# A helical minibinder against a phage SleB domain protein

The target is a cell wall hydrolase SleB domain-containing protein from Caudoviricetes, the tailed phages, and the sequence used may be just one domain of it.

Target sequence: MFVEAILWLSLNVHHESRGEPFECQVAVAEVTMRRVDSSYYPSTVKDVVLQPKQFSWTIGKENPADHSIITFTDALAALEGYSNYLSGNTITSTELHYARKEVDNYWTRKMHKTYACGNHQFYDNGGRP

Starting binder: MRRDRRRRRRRRRRRRRSLAMLNALIRIMKAWYKALQKGGGSEDFSREALTVMLDMLEKIEKQ

The two are predicted to dock like this:
């Protein structure tokens, strides 16, 4: 579902990149879509966003689909990221992961640092999760 | 096999058309937002613009 995908993408952009530059919000949307396209992840935006332990903002939420919090900027970034991914004209390349720049754990040390914007660092693992 | 090719052709044409309409929507929404930022847009406009965007996305999906 096209509209449903944009709404879920907007929710993820909202919670994952609040206060970041617009380009960073677009990059988050691109990574989310890249997961949807990957055989390592669920095949819908909703299921990718709700995948256990992937996006902390979804934990314990009774109604994670609260569309009233979506801003125009969230939706615009989601739409641009979605369009960029479908056309292949993306600002990210193969990245499936990101974290805040200060995060240091086992996977941030193992994966290759690539694109960065605002307070987000994106990571590549050779196209693997 | 011949059915699969025909289905792929139809899917590809529909996708290309949807993508073109989506890109046009993005350009319009960006220009509209930019223009109103300079004119001192309000929160009511932002909600109205979001509603317009979602309505247009539904129309693109139905194409």
């Amino acid at each position: 579902m096209f509209v449903e995908a944009i709404l879920w993408l907007s929710l993820n952009v909202h919670h994952e990149s609040r206060g970041e530059p617009f380009e960073c919000q677009v990059a988050v949307a691109e990574v989310t879509m890249r997961r949807v396209d990957s055989s390592y992840y669920p095949s819908t935006v909703k299921d990718v966003v709700l995948q256990p332990k992937q996006f902390s903002w979804t934990i314990g939420k009774e109604n994670p689909a609260d569309h009233s919090i979506i801003t125009f900027t969230d939706a615009l970034a989601a739409l641009e990221g979605y369009s960029n991914y479908l056309s292949g004209n993306t600002i990210t390349s193969t990245e499936l992961h990101y974290a805040r720049k200060e995060v240091d754990n086992y996977w941030t040390r193992k994966m290759h640092k690539t694109y960065a914007c605002g307070n987000h660092q994106f990571y590549d693992n050779g196209g693997r999760p | 096999m011949r059915r699969d090719r025909r289905r792929r052709r139809r899917r590809r044409r529909r996708r290309r058309r949807s993508l073109a309409m989506l890109n046009a929507l993005i350009r319009i929404m960006k220009a509209w937002y930019k223009a109103l930022q300079k004119g001192g847009g309000s929160e009511d406009f932002s909600r109205e613009a979001l509603t317009v965007m979602l309505d247009m996305l539904e129309k693109i999906e139905k194409q």

The 63-residue binder lays two helices across a largely hydrophobic surface. Its first helix follows the target helix bearing F72, L76, L79, Y82 and L86, and binder K30 forms a salt bridge with target E80. Its second helix runs from target I70 and F72 to the N-terminal residues F2, V3, I6 and L7.

All structures here are models, and every gain, loss or tie in binding is computed rather than measured. Each trial mutates the best binder so far, called the parent sequence, and is compared with it.

## The hydrophobic face of the two helices

Trial 1 makes L54F in the second helix. Binding to the target is predicted to improve. The leucine reaches only target L7, whereas the phenylalanine spreads across V3, I6, L7 and A75, and binder E61 also comes against target V3. The larger ring seems to fill a nonpolar hollow that leucine leaves partly empty. L54F enters the parent sequence.

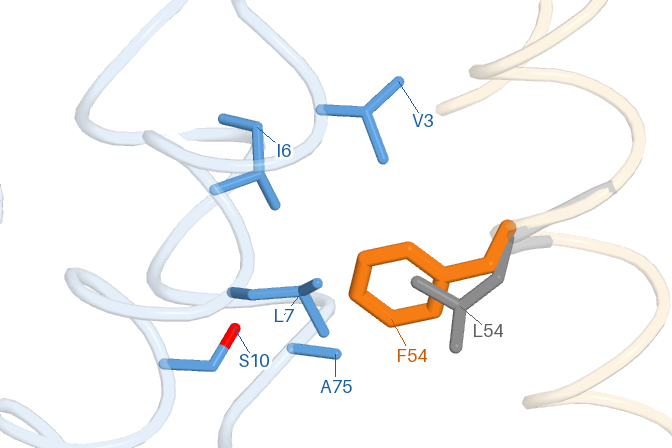
L54F beside target V3, I6, L7 and A75, with the old side chain in gray, the new one in orange and target residues in blue. The close-ups each come from a single predicted structure, whose polar contacts are dashed; only those that persist from model to model count as bonds in the text.

Trial 2 makes Y33M in the first helix. Set against the parent sequence, the variant is modelled as a roughly equivalent binder. Tyrosine lies against target F72 and T73, while methionine keeps F72 and exchanges T73 for L76. A flexible nonpolar chain can apparently stand in for the ring, but without a clear gain Y33 stays.

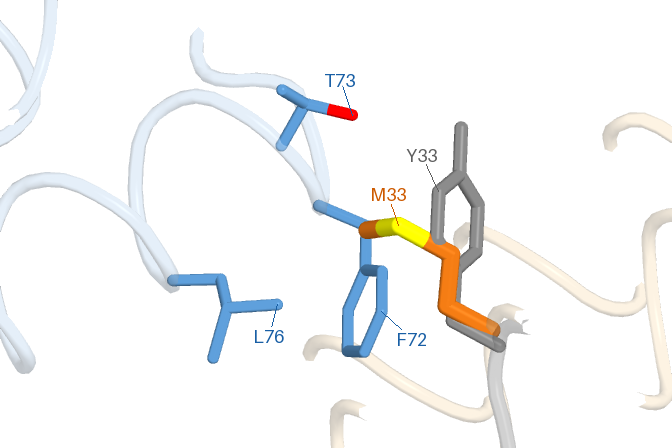
Y33M with target F72, T73 and L76.

Trial 3 makes L22E in the first helix. Predicted affinity goes down. Leucine rests on target L79 and Y82, and glutamate gives these up for F2. Binder R15 gains target L86, while binder E61 loses target M1. A carboxylate is probably costly among these nonpolar side chains, where it sheds water without finding a countercharge. L22 is retained.

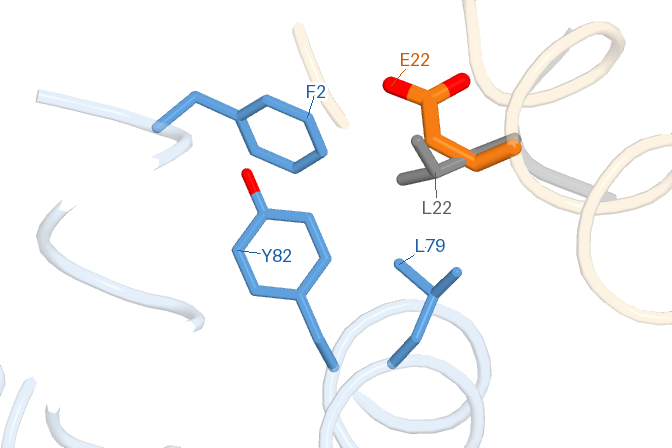
L22E with target F2, L79 and Y82.

Trial 4 makes L25F, a turn further along. If tested, it is expected to come out about level with the parent sequence. Both side chains meet target L79, and binder I60 loses touch with target F2. The ring finds no new partner, which may be why added bulk brings no advantage here. The mutation is dropped.

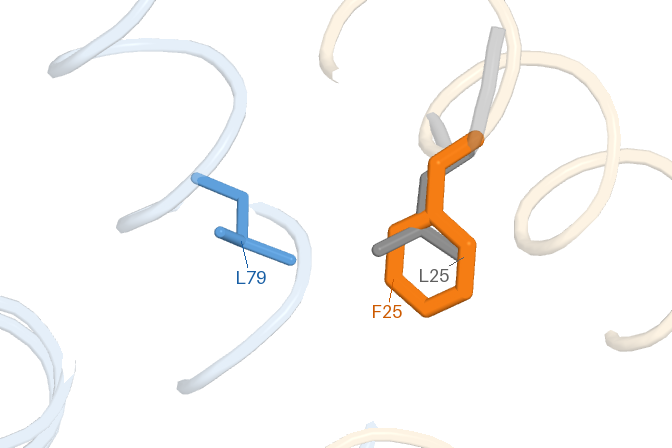
L25F next to target L79.

Trial 5 makes I60V, late in the second helix. It is a predicted loss for binding. Valine still reaches target F2, as isoleucine does, while binder F54 loses target A75 and binder R15 gains target L86. The shorter side chain may cover F2 less well, but the contacts offer no clear explanation. I60 stays.

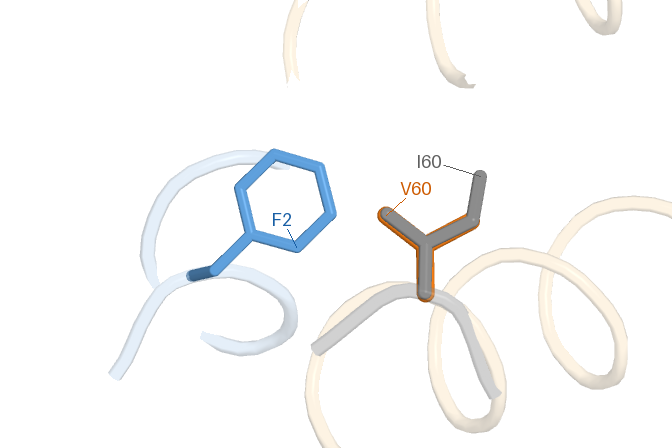
I60V next to target F2.

## Around the target's N-terminus and L79

Trial 6 combines L22F, F54Y and E58I. With these mutations, the complex is predicted to form far less readily. The phenylalanine at binder position 22 keeps target Y82 and trades L79 for F2 and L86. Y54 holds target I6 and L7 but loses V3 and A75, and I58 settles onto V3, which the glutamate only grazes. Binder M53 also loses target F72 and L76. A crowding ring at 22 or a buried hydroxyl at 54 could be responsible, but the effects cannot be separated. None is kept.

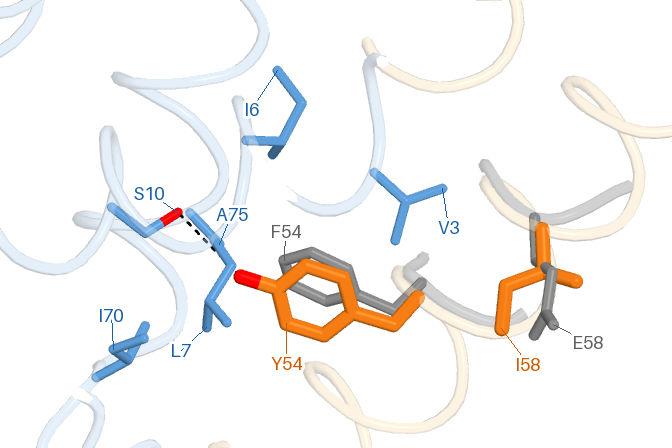
F54Y and E58I with target V3, I6, L7 and A75.

Trial 7 makes S18Q in the first helix. Modelled binding to the target is improved. Serine has no lasting partner on the target, and glutamine just brushes F2. Binder E61 gains a hydrogen bond to the backbone of target V3, while binder F54 loses target A75 and binder L57 loses target F2. These mixed shifts do little to explain the gain, though glutamine generally favors a helix more than serine does. S18Q is carried forward.

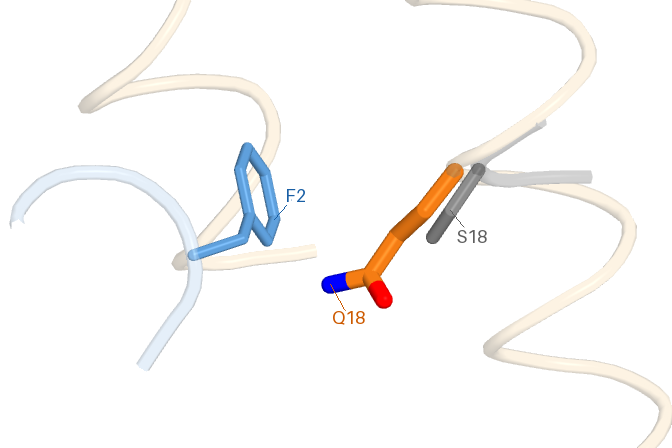
S18Q near target F2.

Trial 8 makes L25H. The variant is computed to be a weaker binder than the parent sequence. Leucine leans on target L79, but histidine makes no consistent contact, although binder L57 regains target F2. Since phenylalanine is tolerated here, the likely problem is histidine's polarity rather than its ring. L25 stays.

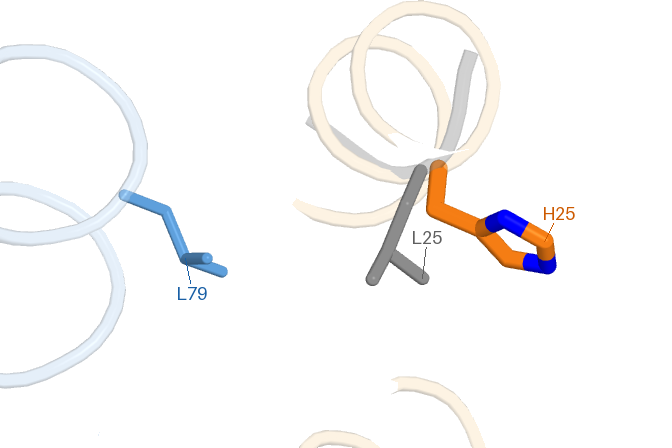
L25H with target L79.

Trial 9 makes M53W in the middle of the second helix. Predicted affinity falls sharply. Methionine fits among target F72, A75 and L76, whereas tryptophan keeps only F72. Binder L25 leaves target L79, and binder R47 and E61 lose their hydrogen bonds to the backbone of target I70 and V3. Such widespread losses suggest that the rigid indole is too large and shifts both helices. M53 is retained.

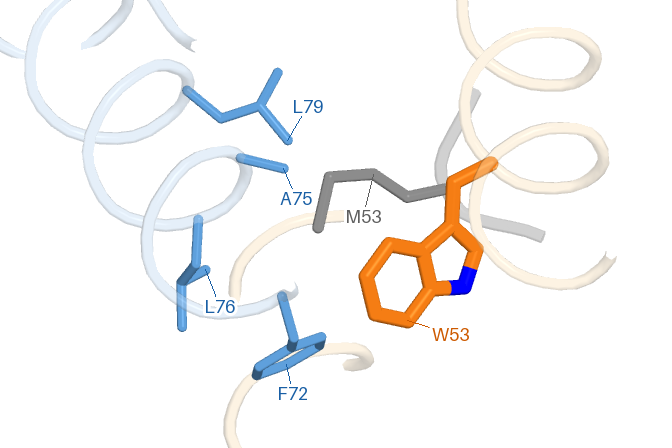
M53W with target F72, A75, L76 and L79.

Trial 10 makes L22K. If tested, it is expected to finish far behind the parent sequence. Leucine sits against target Y82, but the lysine variant cannot be placed reliably on the target, so it has no contacts to interpret. Together with L22E, this suggests that the site tolerates neither sign of charge. L22K is discarded.

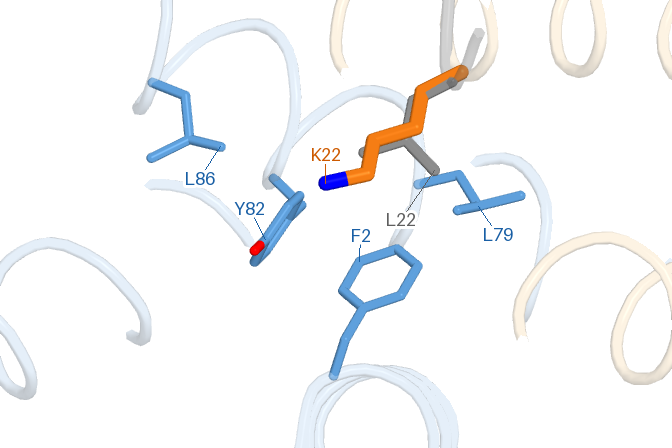
L22K with target F2, L79, Y82 and L86.

Trial 11 makes L57Y in the second helix. It is a large predicted loss for binding. Leucine bridges target I6 and L79, and tyrosine meets F2 instead. Binder L22 gains target F2 and S83, and binder M29 gains target A75, but binder R47, A49 and L50 lose their hold on target I70 and F72. The bulky, polar-tipped ring probably does not fit the leucine's space and tilts the helix. L57 stays.

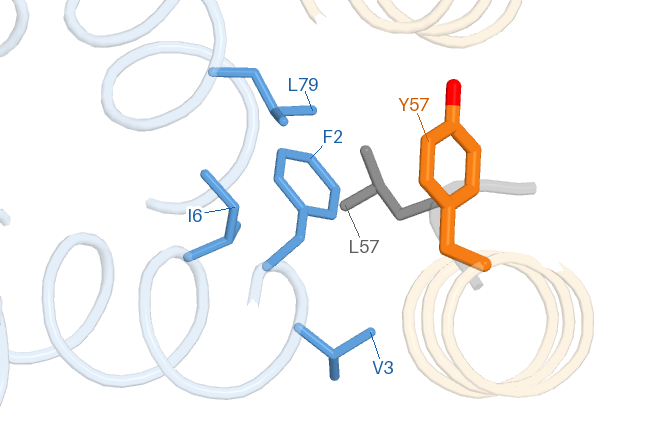
L57Y with target F2, I6 and L79.

## The I70 loop, F72 and the neighboring helix

Trial 12 combines I26V, K30R and L50K. The complex is predicted to form more readily. V26 keeps target L79 and adds E80. R30 preserves the salt bridge to target E80 while exchanging L76 for target F22. L50 lies against target I70 and T71, whereas K50 lies along I70 and F72 and hydrogen bonds to the I70 backbone, a bond that binder R47 gives up. Binder F54 regains target A75, and binder M53 loses target F72 and L76.

Lysine plausibly suits this loop because its carbon chain covers nonpolar surface while its amine reaches a backbone carbonyl. No single mutation can be credited, however, and all three join the parent sequence.

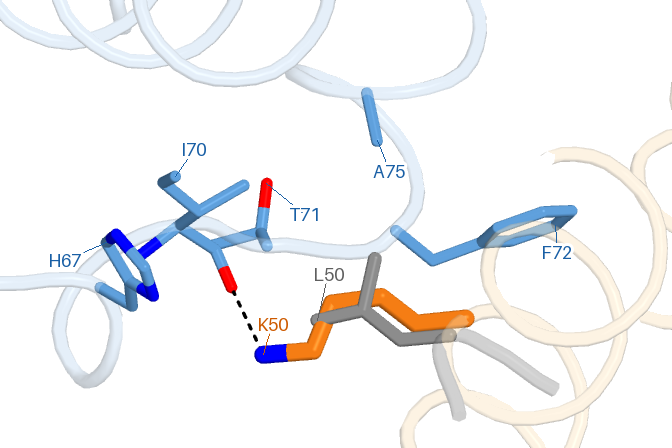
L50K with target I70, T71 and F72.

Trial 13 combines I28H, Y33R and S46R. Predicted binding to the target is severely impaired. Binder position 28 stays clear of the target either way, and position 46 only skims F72, with arginine also skimming T73. Y33 covers target F22, F72, T73 and L76, but R33 keeps just F22 and L76. Binder V26 loses target E80 and binder R30 loses target F22, while binder M29 gains target L76. Bringing charge near F72 may be the cost, though no mutation is isolated. The set is dropped.

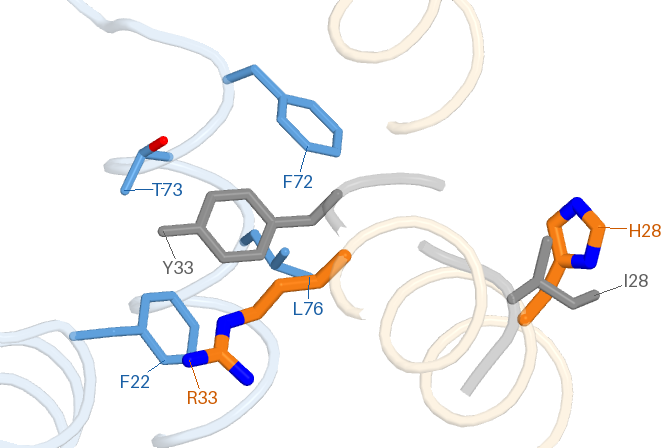
Y33R and I28H with target F22, F72, T73 and L76.

Trial 14 combines L19K, L25Q and E58D. Against the parent sequence, the variant is modelled as a much weaker binder. In the parent, L19 rests on target L86, L25 rests on L79, and E58 grazes V3. The variant has no dependable bound arrangement. Replacing two interface leucines with polar residues is a plausible cause, consistent with L25H, but the blame cannot be apportioned. None is kept.

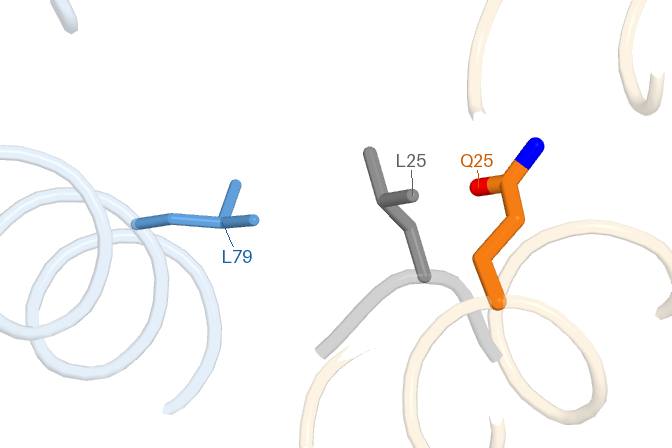
L25Q with target L79, shown with the variant laid onto the parent's pose.

Trial 15 makes Y33M in the current parent sequence. Predicted affinity stays about the same. Methionine keeps the tyrosine's contacts with target F22, F72 and L76 and loses T73, while binder L19 gains target S87 and binder M29 gains target L76. As in trial 2, nonpolar coverage seems to matter more than the ring or its hydroxyl. Y33 remains.

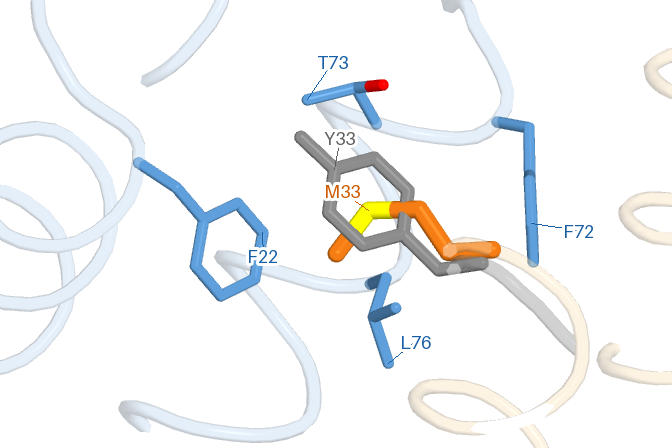
Y33M with target F22, F72, T73 and L76.

## Between target F2 and Y82

Trial 16 combines L22K, V26A and E61Q. If tested, this variant is expected to fall well behind the parent sequence. In the parent, L22 touches target F2 and Y82, V26 touches L79 and E80, and E61 lies against M1, F2 and V3. The variant yields no trustworthy model of the complex. L22K has that effect alone in trial 10, so it may be sufficient here, and little is learned about the other two. All are discarded.

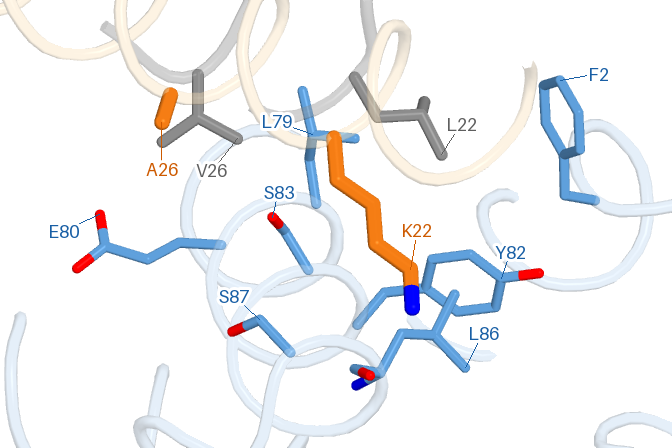
L22K and V26A with target F2, L79, E80 and Y82, shown with the variant laid onto the parent's pose.

Trial 17 makes E61A near the binder's C-terminus. It is a computed loss for binding. Glutamate covers target M1, F2 and V3 and hydrogen bonds to the V3 backbone, whereas alanine keeps only the contact with F2. Binder M53 regains target F72 and L76, but apparently this does not compensate. The carboxylate likely caps exposed backbone amides at the start of the target helix, which a methyl group cannot do. E61 stays.

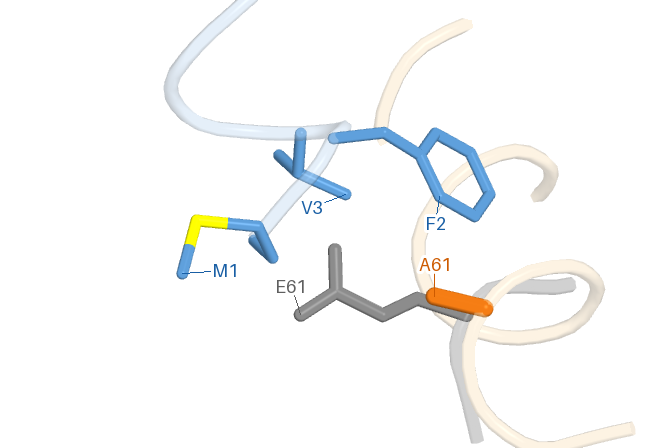
E61A with target M1, F2 and V3.

Trial 18 combines L22M, N23Q and W32T. In the model, the complex forms more readily. M22 keeps target F2 and Y82 and adds L79. Q23 lightly touches target S83, as asparagine does, and also S87. T32 meets target F72, where tryptophan has no persistent contact. Binder L19 gains target S83 and S87, binder M29 gains target L76, and binder E61 loses its hydrogen bond to target V3. Flexible, uncharged methionine fits the apparent preference at position 22, but the gain belongs to the set, which is carried forward.

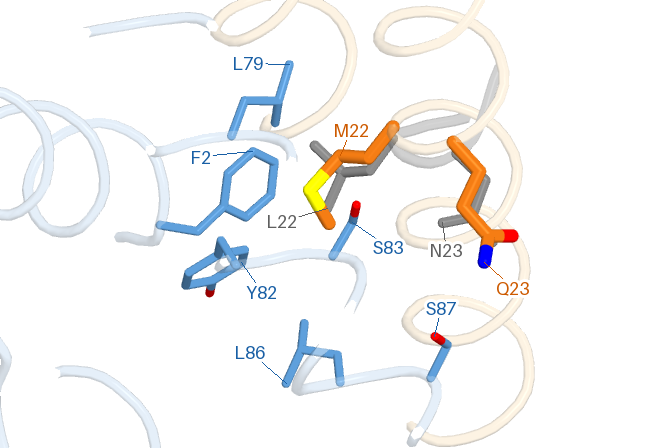
L22M and N23Q with target F2, L79, Y82, S83 and S87.

## The resulting design

Best sequence overall: MRRDRRRRRRRRRRRRRQLAMMQALVRIMRATYKALQKGGGSEDFSREAKTVMFDMLEKIEKQ

This design carries S18Q, L22M, N23Q, I26V, K30R, W32T, L50K and L54F. It is predicted to bind far better than the starting binder, and its interface is modelled with confidence.

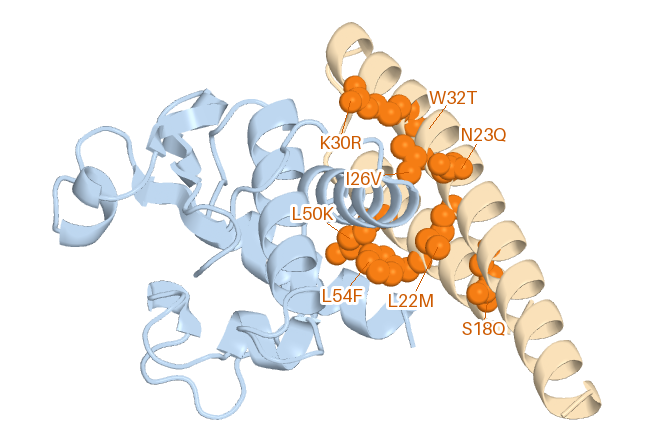
The whole final complex, with the target in pale blue, the binder in pale orange and side chains that differ from the start as orange spheres.

## What the target wants from a binder

The predictions favor a closely fitted nonpolar core. Binder position 54 does better with phenylalanine than leucine against target I6, L7 and A75. Nearby, the models prefer methionine at 53, leucine at 57 and isoleucine at 60. On the first helix, they favor leucine or methionine at 22, facing target F2, L79 and Y82. Position 25 accepts leucine or phenylalanine against target L79, and position 33 accepts tyrosine or methionine over target F72 and L76. Binder L19, V26 and M29 complete this face.

Polar contacts belong at the rim. Glutamate is favored at binder position 61, where it bonds to the target's N-terminal backbone, and glutamine at 18, for less clear reasons. Binder R30 pairs with target E80 and binder K50 bonds to the target I70 backbone, though both are supported only as part of a combination.

The predictions argue against either charge at binder position 22, a polar residue at 25, bulky aromatics at 53 and 57, and trimming I60 to valine or E61 to alanine. They favor added bulk only where there appears to be room for it, as at position 54.